# Fitting a minibinder to a PIN-family toxin

How does a small protein cover a greasy patch without stranding the polar groups around it? That was the problem posed by our target, a putative PIN-family toxin from a toxin-antitoxin system of Aphanizomenonaceae. The site mixed aliphatic and aromatic side chains with serines, lysines and an arginine. Burying hydrocarbon generally pays, but a polar group that loses its water needs another partner.

Here is the target: MDELRFVVDTNILVSAVLIKSSIPDVAFKKARSLGIILFSDATFQELQEILNRSKFDKYISVSIRTQFLAKFKLESEETEIVKMIKECRDPKDDKFLEVAINGNATHIITGDKDLLELHPFQGVDIITATQFLEIFSV

And here is the starting minibinder, 66 residues long: QRFADMSYLELLEYFIERIFKLKNEALLERFQAKFTELFDKVEEGTATEEDFEAFDEELMEMLPEQ

Co-folded model of the target and the binder:
């Protein structure tokens, strides 16, 4: 069985933190159990920026968000971006393709329609969290 | 009416902020469960503007008027 290497969209990770037992939460945990989660400086900075917004202080403690970020960085593989990608209608989303290509991802897990429309991208499967769970359930 | 024009993160922030204004713990649990169901529909691609409107209207009825 080939090694499974995943890029997980920032919105999936944010939802996993904020909505316990949601499809994004279950999908993230399943992906981590099956293979390696990939990130770059750019994708981690985006996640960190969103999770550190003070508007979330009322819902979820700073400690829990900080622990998630630390655990994510410790348990995931950082990817150095040497090959730049410019394919998305929204250039902000190109960073996920960059991680996938430079990190030899097998899958990108995302709800972003602009990314999903690119499937398959240079041998990388781009699928929703729901599709991921259907494929890898059991 | 304008939920279809909001980004995923905007929708998430909008509803989380309103839910945590509920003063009753049982209501909070109820609406958090409904919130999870709504956003699972978003993930599945089956959420409609009517789904968001129904949730927002039900939530507004339970919020203290300011």
């Amino acid at each position: 069985m080939d090694e499974l290497r995943f890029v997980v969209d920032t919105n999936i990770l944010v939802s996993a933190v904020l909505i316990k037992s949601s499809i994004p939460d279950v999908a993230f945990k399943k992906a981590r159990s099956l293979g390696i989660i990939l990130f770059s400086d750019a994708t981690f900075q985006e996640l960190q920026e969103i999770l550190n917004r003070s508007k979330f202080d009322k819902y979820i403690s700073v400690s829990i968000r900080t622990q998630f970020l630390a655990k994510f960085k410790l348990e995931s593989e950082e990817t150095e971006i040497v090959k730049m990608i410019k394919e998305c209608r929204d250039p902000k989303d190109d960073k996920f393709l960059e991680v996938a290509i430079n990190g030899n991802a097998t899958h990108i897990i995302t709800g972003d329609k602009d990314l999903l429309e690119l499937h398959p991208f240079q041998g990388v499967d781009i699928i929703t969290a729901t599709q991921f769970l259907e494929i890898f359930s059991v | 009416q304008r939920f279809a024009d909001m980004s995923y993160l905007e929708l998430l922030e909008y509803f989380i902020e309103r839910i945590f204004k509920l003063k009753n713990e049982a209501l909070l649990e109820r609406f958090q469960a409904k919130f999870t169901e709504l956003f699972d529909k978003v993930e599945e691609g089956t959420a409609t503007e009517e789904d968001f409107e129904a949730f927002d209207e039900e939530l507004m009825e339970m919020l203290p008027e300011q």

Every structure and every shift in binding described here came from computation, and none was checked by experiment.

The binder met the site with two helices. Each mutant was built on the best design up to that point, which I'll call the parent, and compared with it.

## 1. p.Glu13Asp and p.Glu43Lys

On the binder's first helix, Glu13 formed salt bridges with target Arg53 and Lys55 and lay against Phe56. On the second, Glu43 touched target Ile23 and hydrogen-bonded to the backbone of Ala129.

Predicted affinity was lower than the parent's, and no reliable bound structure emerged. Aspartate keeps the charge but may have lacked the reach, although the charge reversal at 43 could also have mattered.

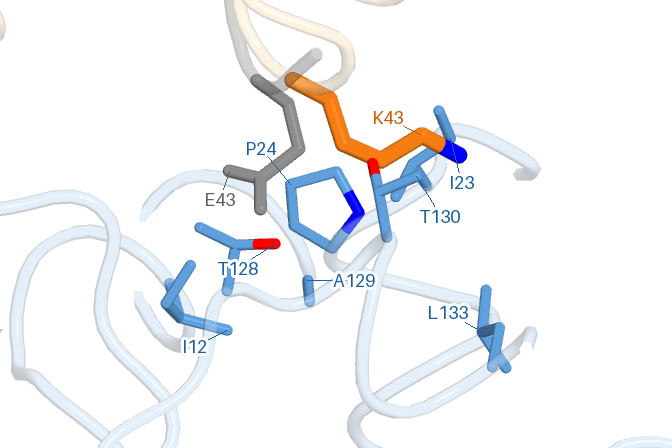
Here p.Glu43Lys is laid onto the parent's pose near target Ile23, Pro24 and Ala129, with the old side chain gray, the new one orange and target residues blue. Each close-up shows one of several predicted models, with close polar atoms joined by dashes; the text follows the consensus of the predictions, so the two can differ.

## 2. p.Glu13Asn, p.Glu43Leu and p.Glu44Asp

The same two glutamates became neutral, while binder Glu44, which rested on target Ile23 and Thr130, was shortened.

Carrying these mutations, the binder formed a weaker predicted interaction than the parent. It could not be placed with confidence, but losing the charge that paired with target Arg53 and Lys55 was a plausible cost.

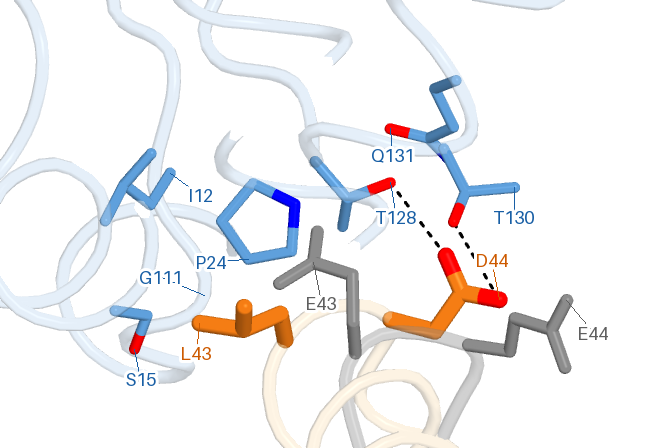
Mutations p.Glu43Leu and p.Glu44Asp appear beside target Ile12, Pro24 and Thr130.

## 3. p.Glu13Trp and p.Glu43Leu

This time a bulky indole replaced the binder's salt-bridging Glu13, and leucine again replaced the glutamate beside target Ile23 and Ala129.

This mutant was computed to be a weaker binder than the parent. Its contacts remained uncertain, though the extra hydrophobic surface apparently did not make up for the two carboxylates.

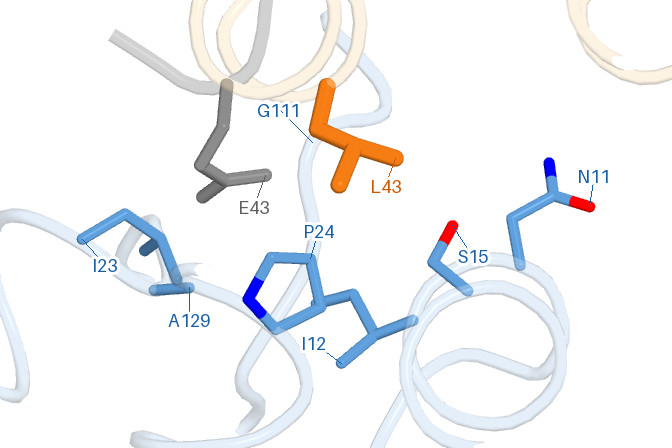
Target Ile12, Ile23 and Ala129 are drawn around p.Glu43Leu.

## 4. p.Leu9Tyr and p.Phe39Tyr

Binder Leu9 sat against target Ile50, and binder Phe39 against target Ile19. Both became tyrosine.

The pair probably impaired binding, according to the calculation, and left no trustworthy geometry. Either hydroxyl may have been awkward beside an isoleucine, or the ring at 9 too large.

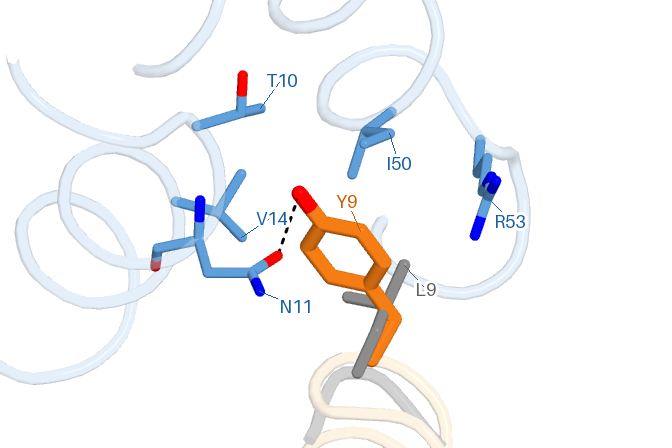
The view shows p.Leu9Tyr with target Val14, Ile50 and Arg53.

## 5. p.Tyr8Lys and p.Glu43Phe

Binder Tyr8 touched target Asn11 and hydrogen-bonded to Ser15. It lost its ring, while binder position 43, next to target Ile23 and Ala129, gained one.

Relative to the parent, this was predicted to be detrimental. No dependable complex resulted, so I can only suggest that disturbing two hydrogen-bonding side chains together cost too much. The starting design remained the parent.

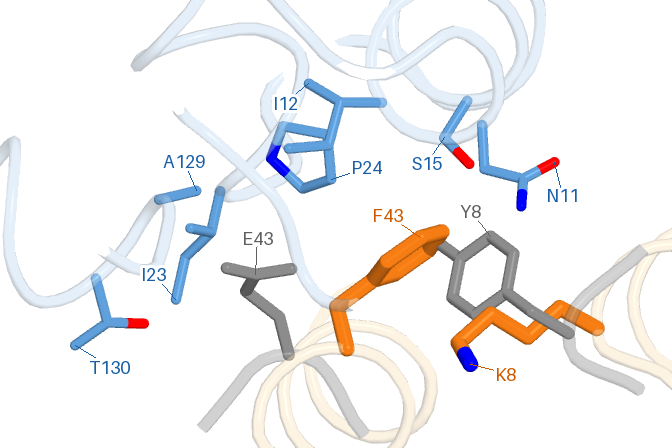
Mutations p.Glu43Phe and p.Tyr8Lys are shown with target Asn11, Ser15, Ile23 and Ala129.

## 6. p.Phe35Leu and p.Asp40Asn

On the binder's second helix, Phe35 leaned on target Ile19, and Asp40 touched target Ile23 and hydrogen-bonded to its backbone.

The binder bearing both mutations was expected to stick better than the parent, and it took the parent's place. Asn40 kept the aspartate's contacts, whereas Leu35 had no consistent partner. A neutral amide may have been cheaper to bury than a carboxylate, but neither mutation was tested alone.

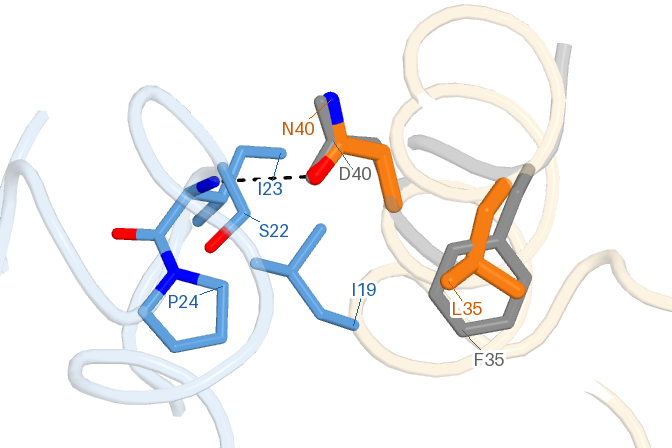
Target Ile19, Ser22 and Ile23 accompany p.Asp40Asn and p.Phe35Leu.

## 7. p.Tyr8His and p.Phe20Val

Two of the binder's aromatic residues became smaller. Tyr8 had met target Asn11 and Ser15, and Phe20 had lain against target Lys58 and Tyr59.

Modelled affinity was higher than the parent's, and both mutations were carried forward. His8 still touched target Asn11 and hydrogen-bonded to Ser15, and Val20 kept both neighbours. Elsewhere, binder Glu17 gained a salt bridge with target Lys55, binder Leu12 left target Leu18, and binder Glu43 lost a hydrogen bond to the backbone of target Thr130. Perhaps the smaller side chains let the first helix settle differently.

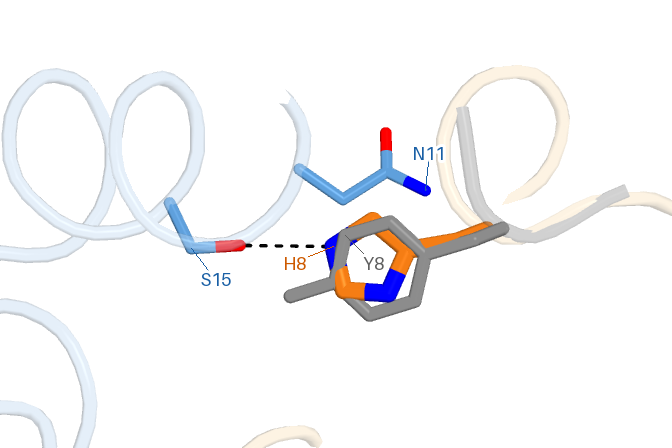
Mutation p.Tyr8His is drawn next to target Asn11 and Ser15.

## 8. p.Ile16Met and p.Glu43Ala

Binder Ile16 nestled among target Leu18, Phe56 and Tyr59, while binder Glu43 now touched target Pro24.

With these substitutions, the computed interaction was far weaker than the parent's, and the binding mode was unresolved. Flexible methionine may have filled that hydrophobic cluster less well than branched isoleucine, and alanine offered little surface at 43.

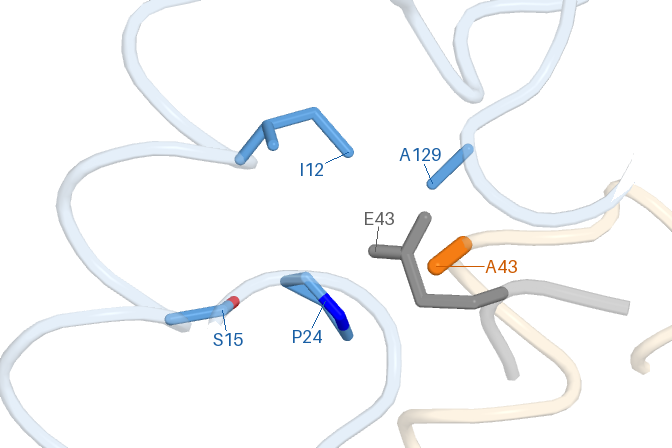
This close-up shows p.Glu43Ala with target Ile12, Ser15, Pro24 and Ala129.

## 9. p.Ile19Gly and p.Asn40Phe

The binder's own Ile19 touched target Tyr59, and its Asn40 hydrogen-bonded to the backbone of target Ile23.

This mutant was a far weaker predicted binder than the parent, with no credible placement. Glycine removes a side chain and tends to loosen helices, and a phenyl ring cannot replace an amide's hydrogen bond, so either could have been responsible.

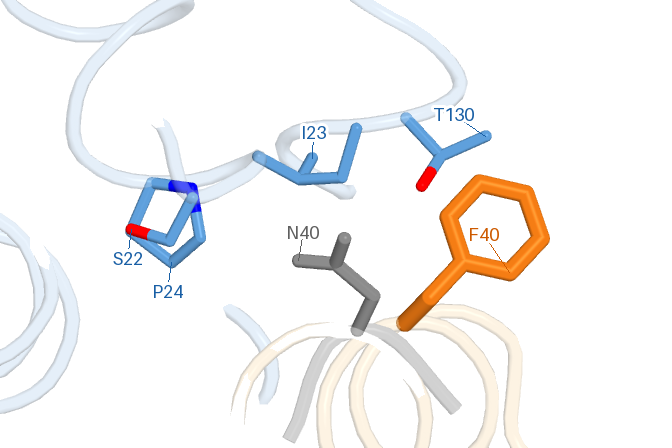
Target Ser22, Ile23, Pro24 and Thr130 are shown around p.Asn40Phe.

## 10. p.Gln32Lys, p.Thr36Val and p.Glu43Tyr

Along the binder's second helix, Gln32 touched target Tyr59, Thr36 touched target Ile19 and Ser22, and Glu43 touched target Pro24.

By prediction, the trio probably improved binding, and this mutant became the parent. Lys32 added a hydrogen bond to the backbone of target Tyr59, and Val36 kept the threonine's neighbours. Tyr43 spread over target Ile12, Ser15, Ile23 and Pro24, hydrogen-bonded to Ser15, and made a backbone hydrogen bond to Thr130. Binder Leu35 now reached target Ile19, while binder His8 let go of target Asn11 and Ser15.

Tyrosine seemed suited to this mixed surface, offering a ring to the hydrocarbon and a hydroxyl to the serine. Still, the credit belonged to the three mutations together.

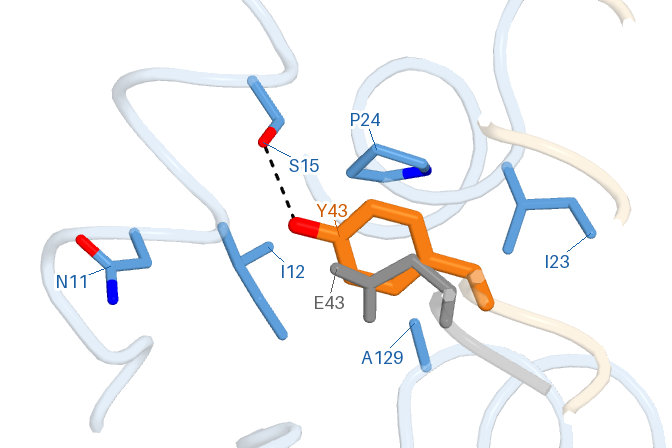
Mutation p.Glu43Tyr appears among target Ile12, Ser15, Ile23 and Pro24.

## 11. p.Leu35Tyr and p.Glu44Gln

In the new parent, binder Leu35 contacted target Ile19 and Tyr59, and binder Glu44 contacted target Ile23.

The pair was computed to be strongly detrimental. Tyr35 kept only target Ile19, Gln44 stayed on target Ile23, and binder Val36 lost target Ser22. The larger ring may have nudged the helix, but these modest changes did not fully explain so large a drop.

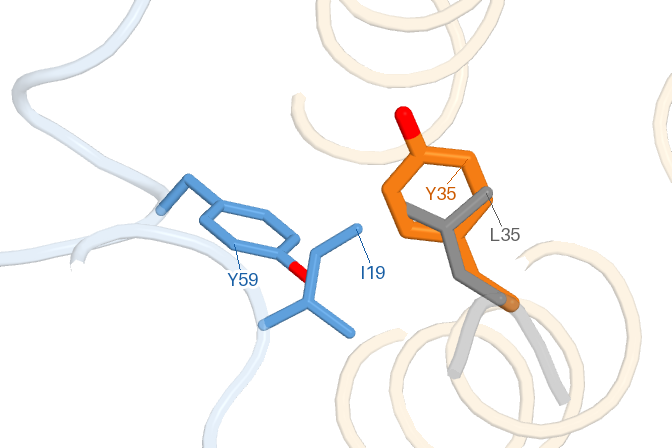
Target Ile19 and Tyr59 are drawn with p.Leu35Tyr.

## 12. p.Leu12Thr and p.Glu13Lys

Binder Leu12 rested on target Ser15 and Ile19, and its neighbour Glu13 paired with target Arg53 and Lys55.

Bearing these mutations, the binder was predicted to stick far worse than the parent, and its position was uncertain. Lysine presumably faced repulsion from the two basic residues, while threonine offered less hydrophobic surface.

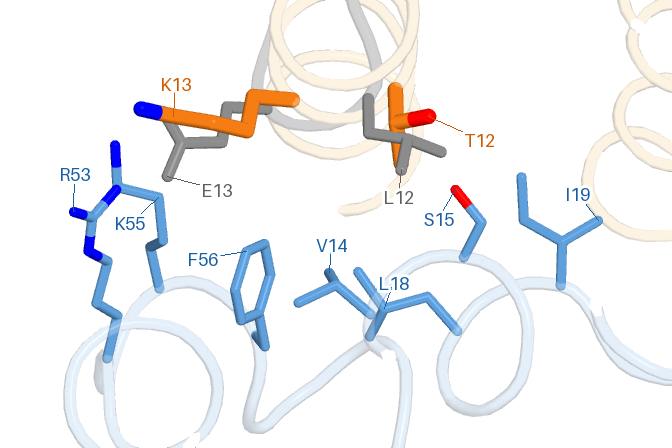
Mutations p.Glu13Lys and p.Leu12Thr appear with target Ser15, Ile19, Arg53 and Lys55.

## 13. p.Leu9Ala and p.Leu35Glu

Two binder leucines changed here: Leu9, against target Ile50, and Leu35, against target Ile19 and Tyr59.

Computed affinity fell far below the parent's, and no contacts could be assigned reliably. Alanine may have fallen short of its partner, and glutamate would have brought a charge onto a largely nonpolar patch.

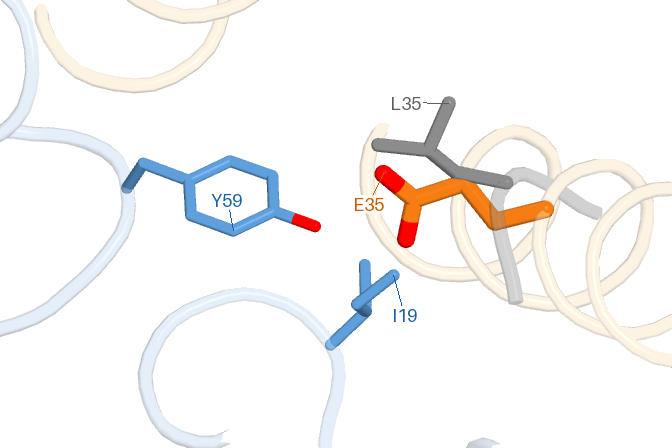
Mutation p.Leu35Glu is overlaid on the parent's pose beside target Ile19 and Tyr59.

## 14. p.Glu13Arg and p.Ile16Phe

Binder Glu13 bridged target Arg53 and Lys55. One helical turn along, binder Ile16 met target Leu18, Phe56 and Tyr59.

With both replaced, the modelled interaction was far weaker than the parent's. Lacking a convincing structure, I would suspect charge repulsion at 13, crowding at 16, or both.

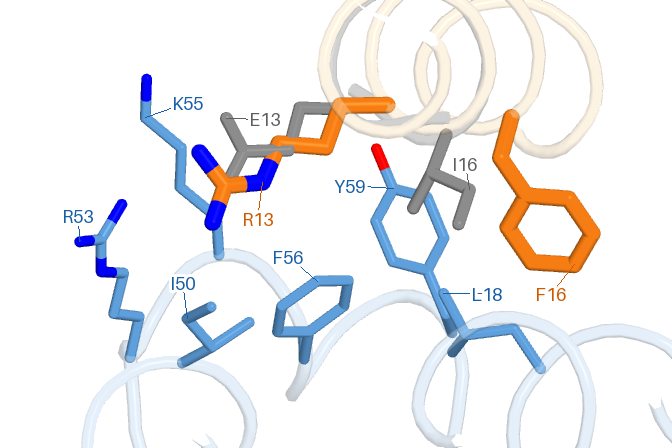
Target Leu18, Arg53, Lys55, Phe56 and Tyr59 surround p.Ile16Phe and p.Glu13Arg.

## 15. p.Leu12Ile and p.Leu35Asp

Binder Leu12 and Leu35 both touched target Ile19, the former also reaching target Ser15 and the latter target Tyr59.

This mutant was expected to be a much weaker binder than the parent, and its arrangement was unclear. Burying aspartate was a likely penalty, though moving the branch point at 12 could also have spoiled the fit.

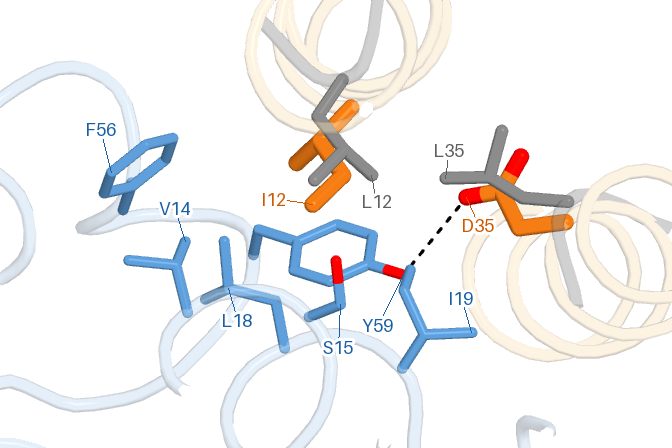
Mutations p.Leu12Ile and p.Leu35Asp are shown near target Ser15, Ile19 and Tyr59.

## 16. p.Glu13Phe, p.Glu17Ala and p.Leu35Ile

Binder Glu13 and Glu17 both paired with target Lys55, and Glu13 with target Arg53 as well. Binder Leu35 lay on target Ile19 and Tyr59.

These mutations probably impaired binding severely, the prediction said, and they yielded no well-defined complex. Removing both acids would have left the basic patch without its partners, and the isoleucine's effect could not be separated from that.

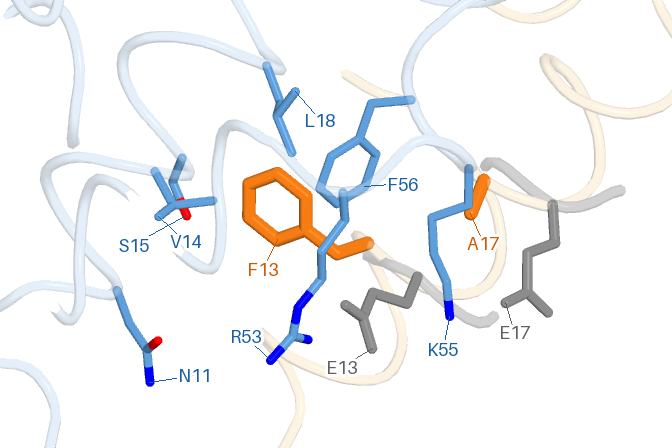
Mutations p.Glu13Phe and p.Glu17Ala are superimposed on the parent's pose near target Arg53, Lys55 and Phe56.

## 17. p.Glu44Arg and p.Leu63Ile

Binder Glu44 touched target Ile23, whereas Leu63, in a binder loop, had no lasting contact with the target.

The pair was predicted to be beneficial relative to the parent, and both mutations were kept. Arg44 still touched target Ile23, and Ile63 likewise found no regular partner. The contacts did not explain the gain.

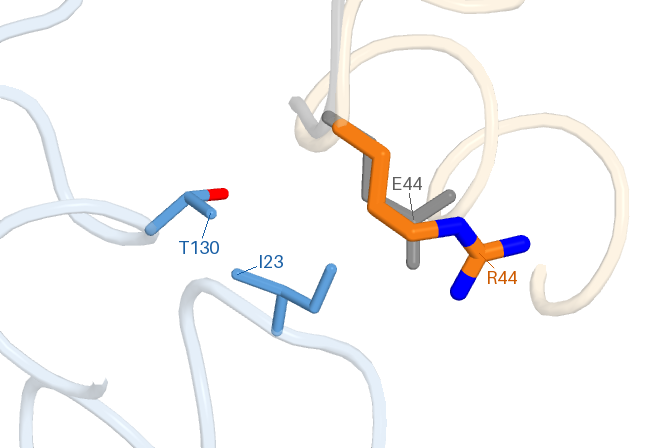
The view shows p.Glu44Arg with target Ile23 and Thr130.

## 18. p.Leu9Phe and p.Glu17Asp

Binder Leu9 touched target Ile50, while binder Glu17 lay along target Lys55 and formed a salt bridge with it.

The resulting binder was modelled as sticking worse than the parent. Phe9 reached target Asn11 and Val14 as well as Ile50, and binder Leu12 regained target Leu18. However, Asp17 retained only its salt bridge, binder Glu13 no longer lay against target Lys55 and Phe56, and binder Tyr43 lost its packing against target Ser15. The ring may have gained its contacts at the expense of the wider fit, or the shorter acid may have shifted the helix.

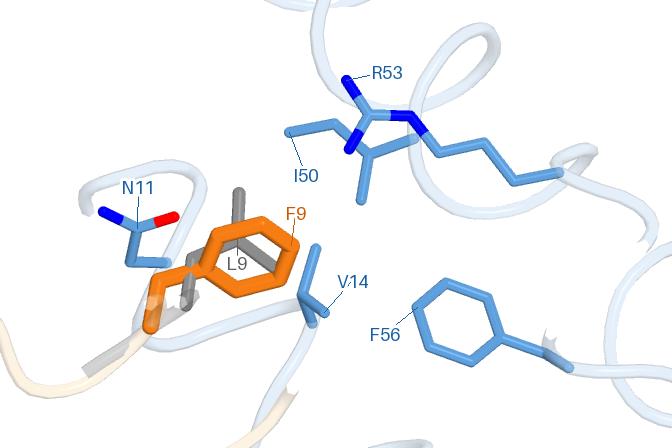
Mutation p.Leu9Phe appears with target Asn11, Val14 and Ile50.

## What this target wanted

The best design was mutant 17, predicted to bind far better than the start. It carried p.Tyr8His, p.Phe20Val, p.Gln32Lys, p.Phe35Leu, p.Thr36Val, p.Asp40Asn, p.Glu43Tyr, p.Glu44Arg and p.Leu63Ile.

Here is its sequence: QRFADMSHLELLEYFIERIVKLKNEALLERFKAKLVELFNKVYRGTATEEDFEAFDEELMEMIPEQ

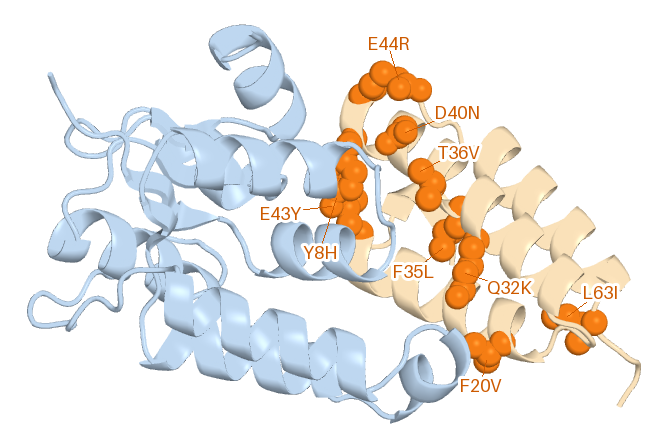
The whole final complex shows the target in pale blue and the binder in pale orange, with side chains that differ from the start as orange spheres.

Mutations always came in groups, so the preferences at single positions are inferences. On the binder's first helix, the predictions favored glutamates at 13 and 17, facing the target's basic patch of Arg53 and Lys55. Around them they favored aliphatic side chains: Leu9 on target Ile50, Leu12 on target Ile19, Ile16 among target Leu18, Phe56 and Tyr59, and binder Ile19 and Val20 against that same tyrosine.

On the second helix, they favored Leu35, Val36 and Phe39 as a nonpolar cover for target Ile19. Binder Lys32 and Asn40 supplied hydrogen bonds to the target's backbone, Tyr43 combined broad packing with a hydrogen bond to target Ser15, and Arg44 rested on target Ile23.

The predictions went against every mutant that replaced binder Glu13, resized Leu9, changed Leu12 or Ile16, or put an acid or tyrosine at 35. Overall, they favored closely fitting hydrocarbon on the greasy patches, long acidic side chains opposite the basic patch, and hydrogen-bonding partners for the polar groups in between.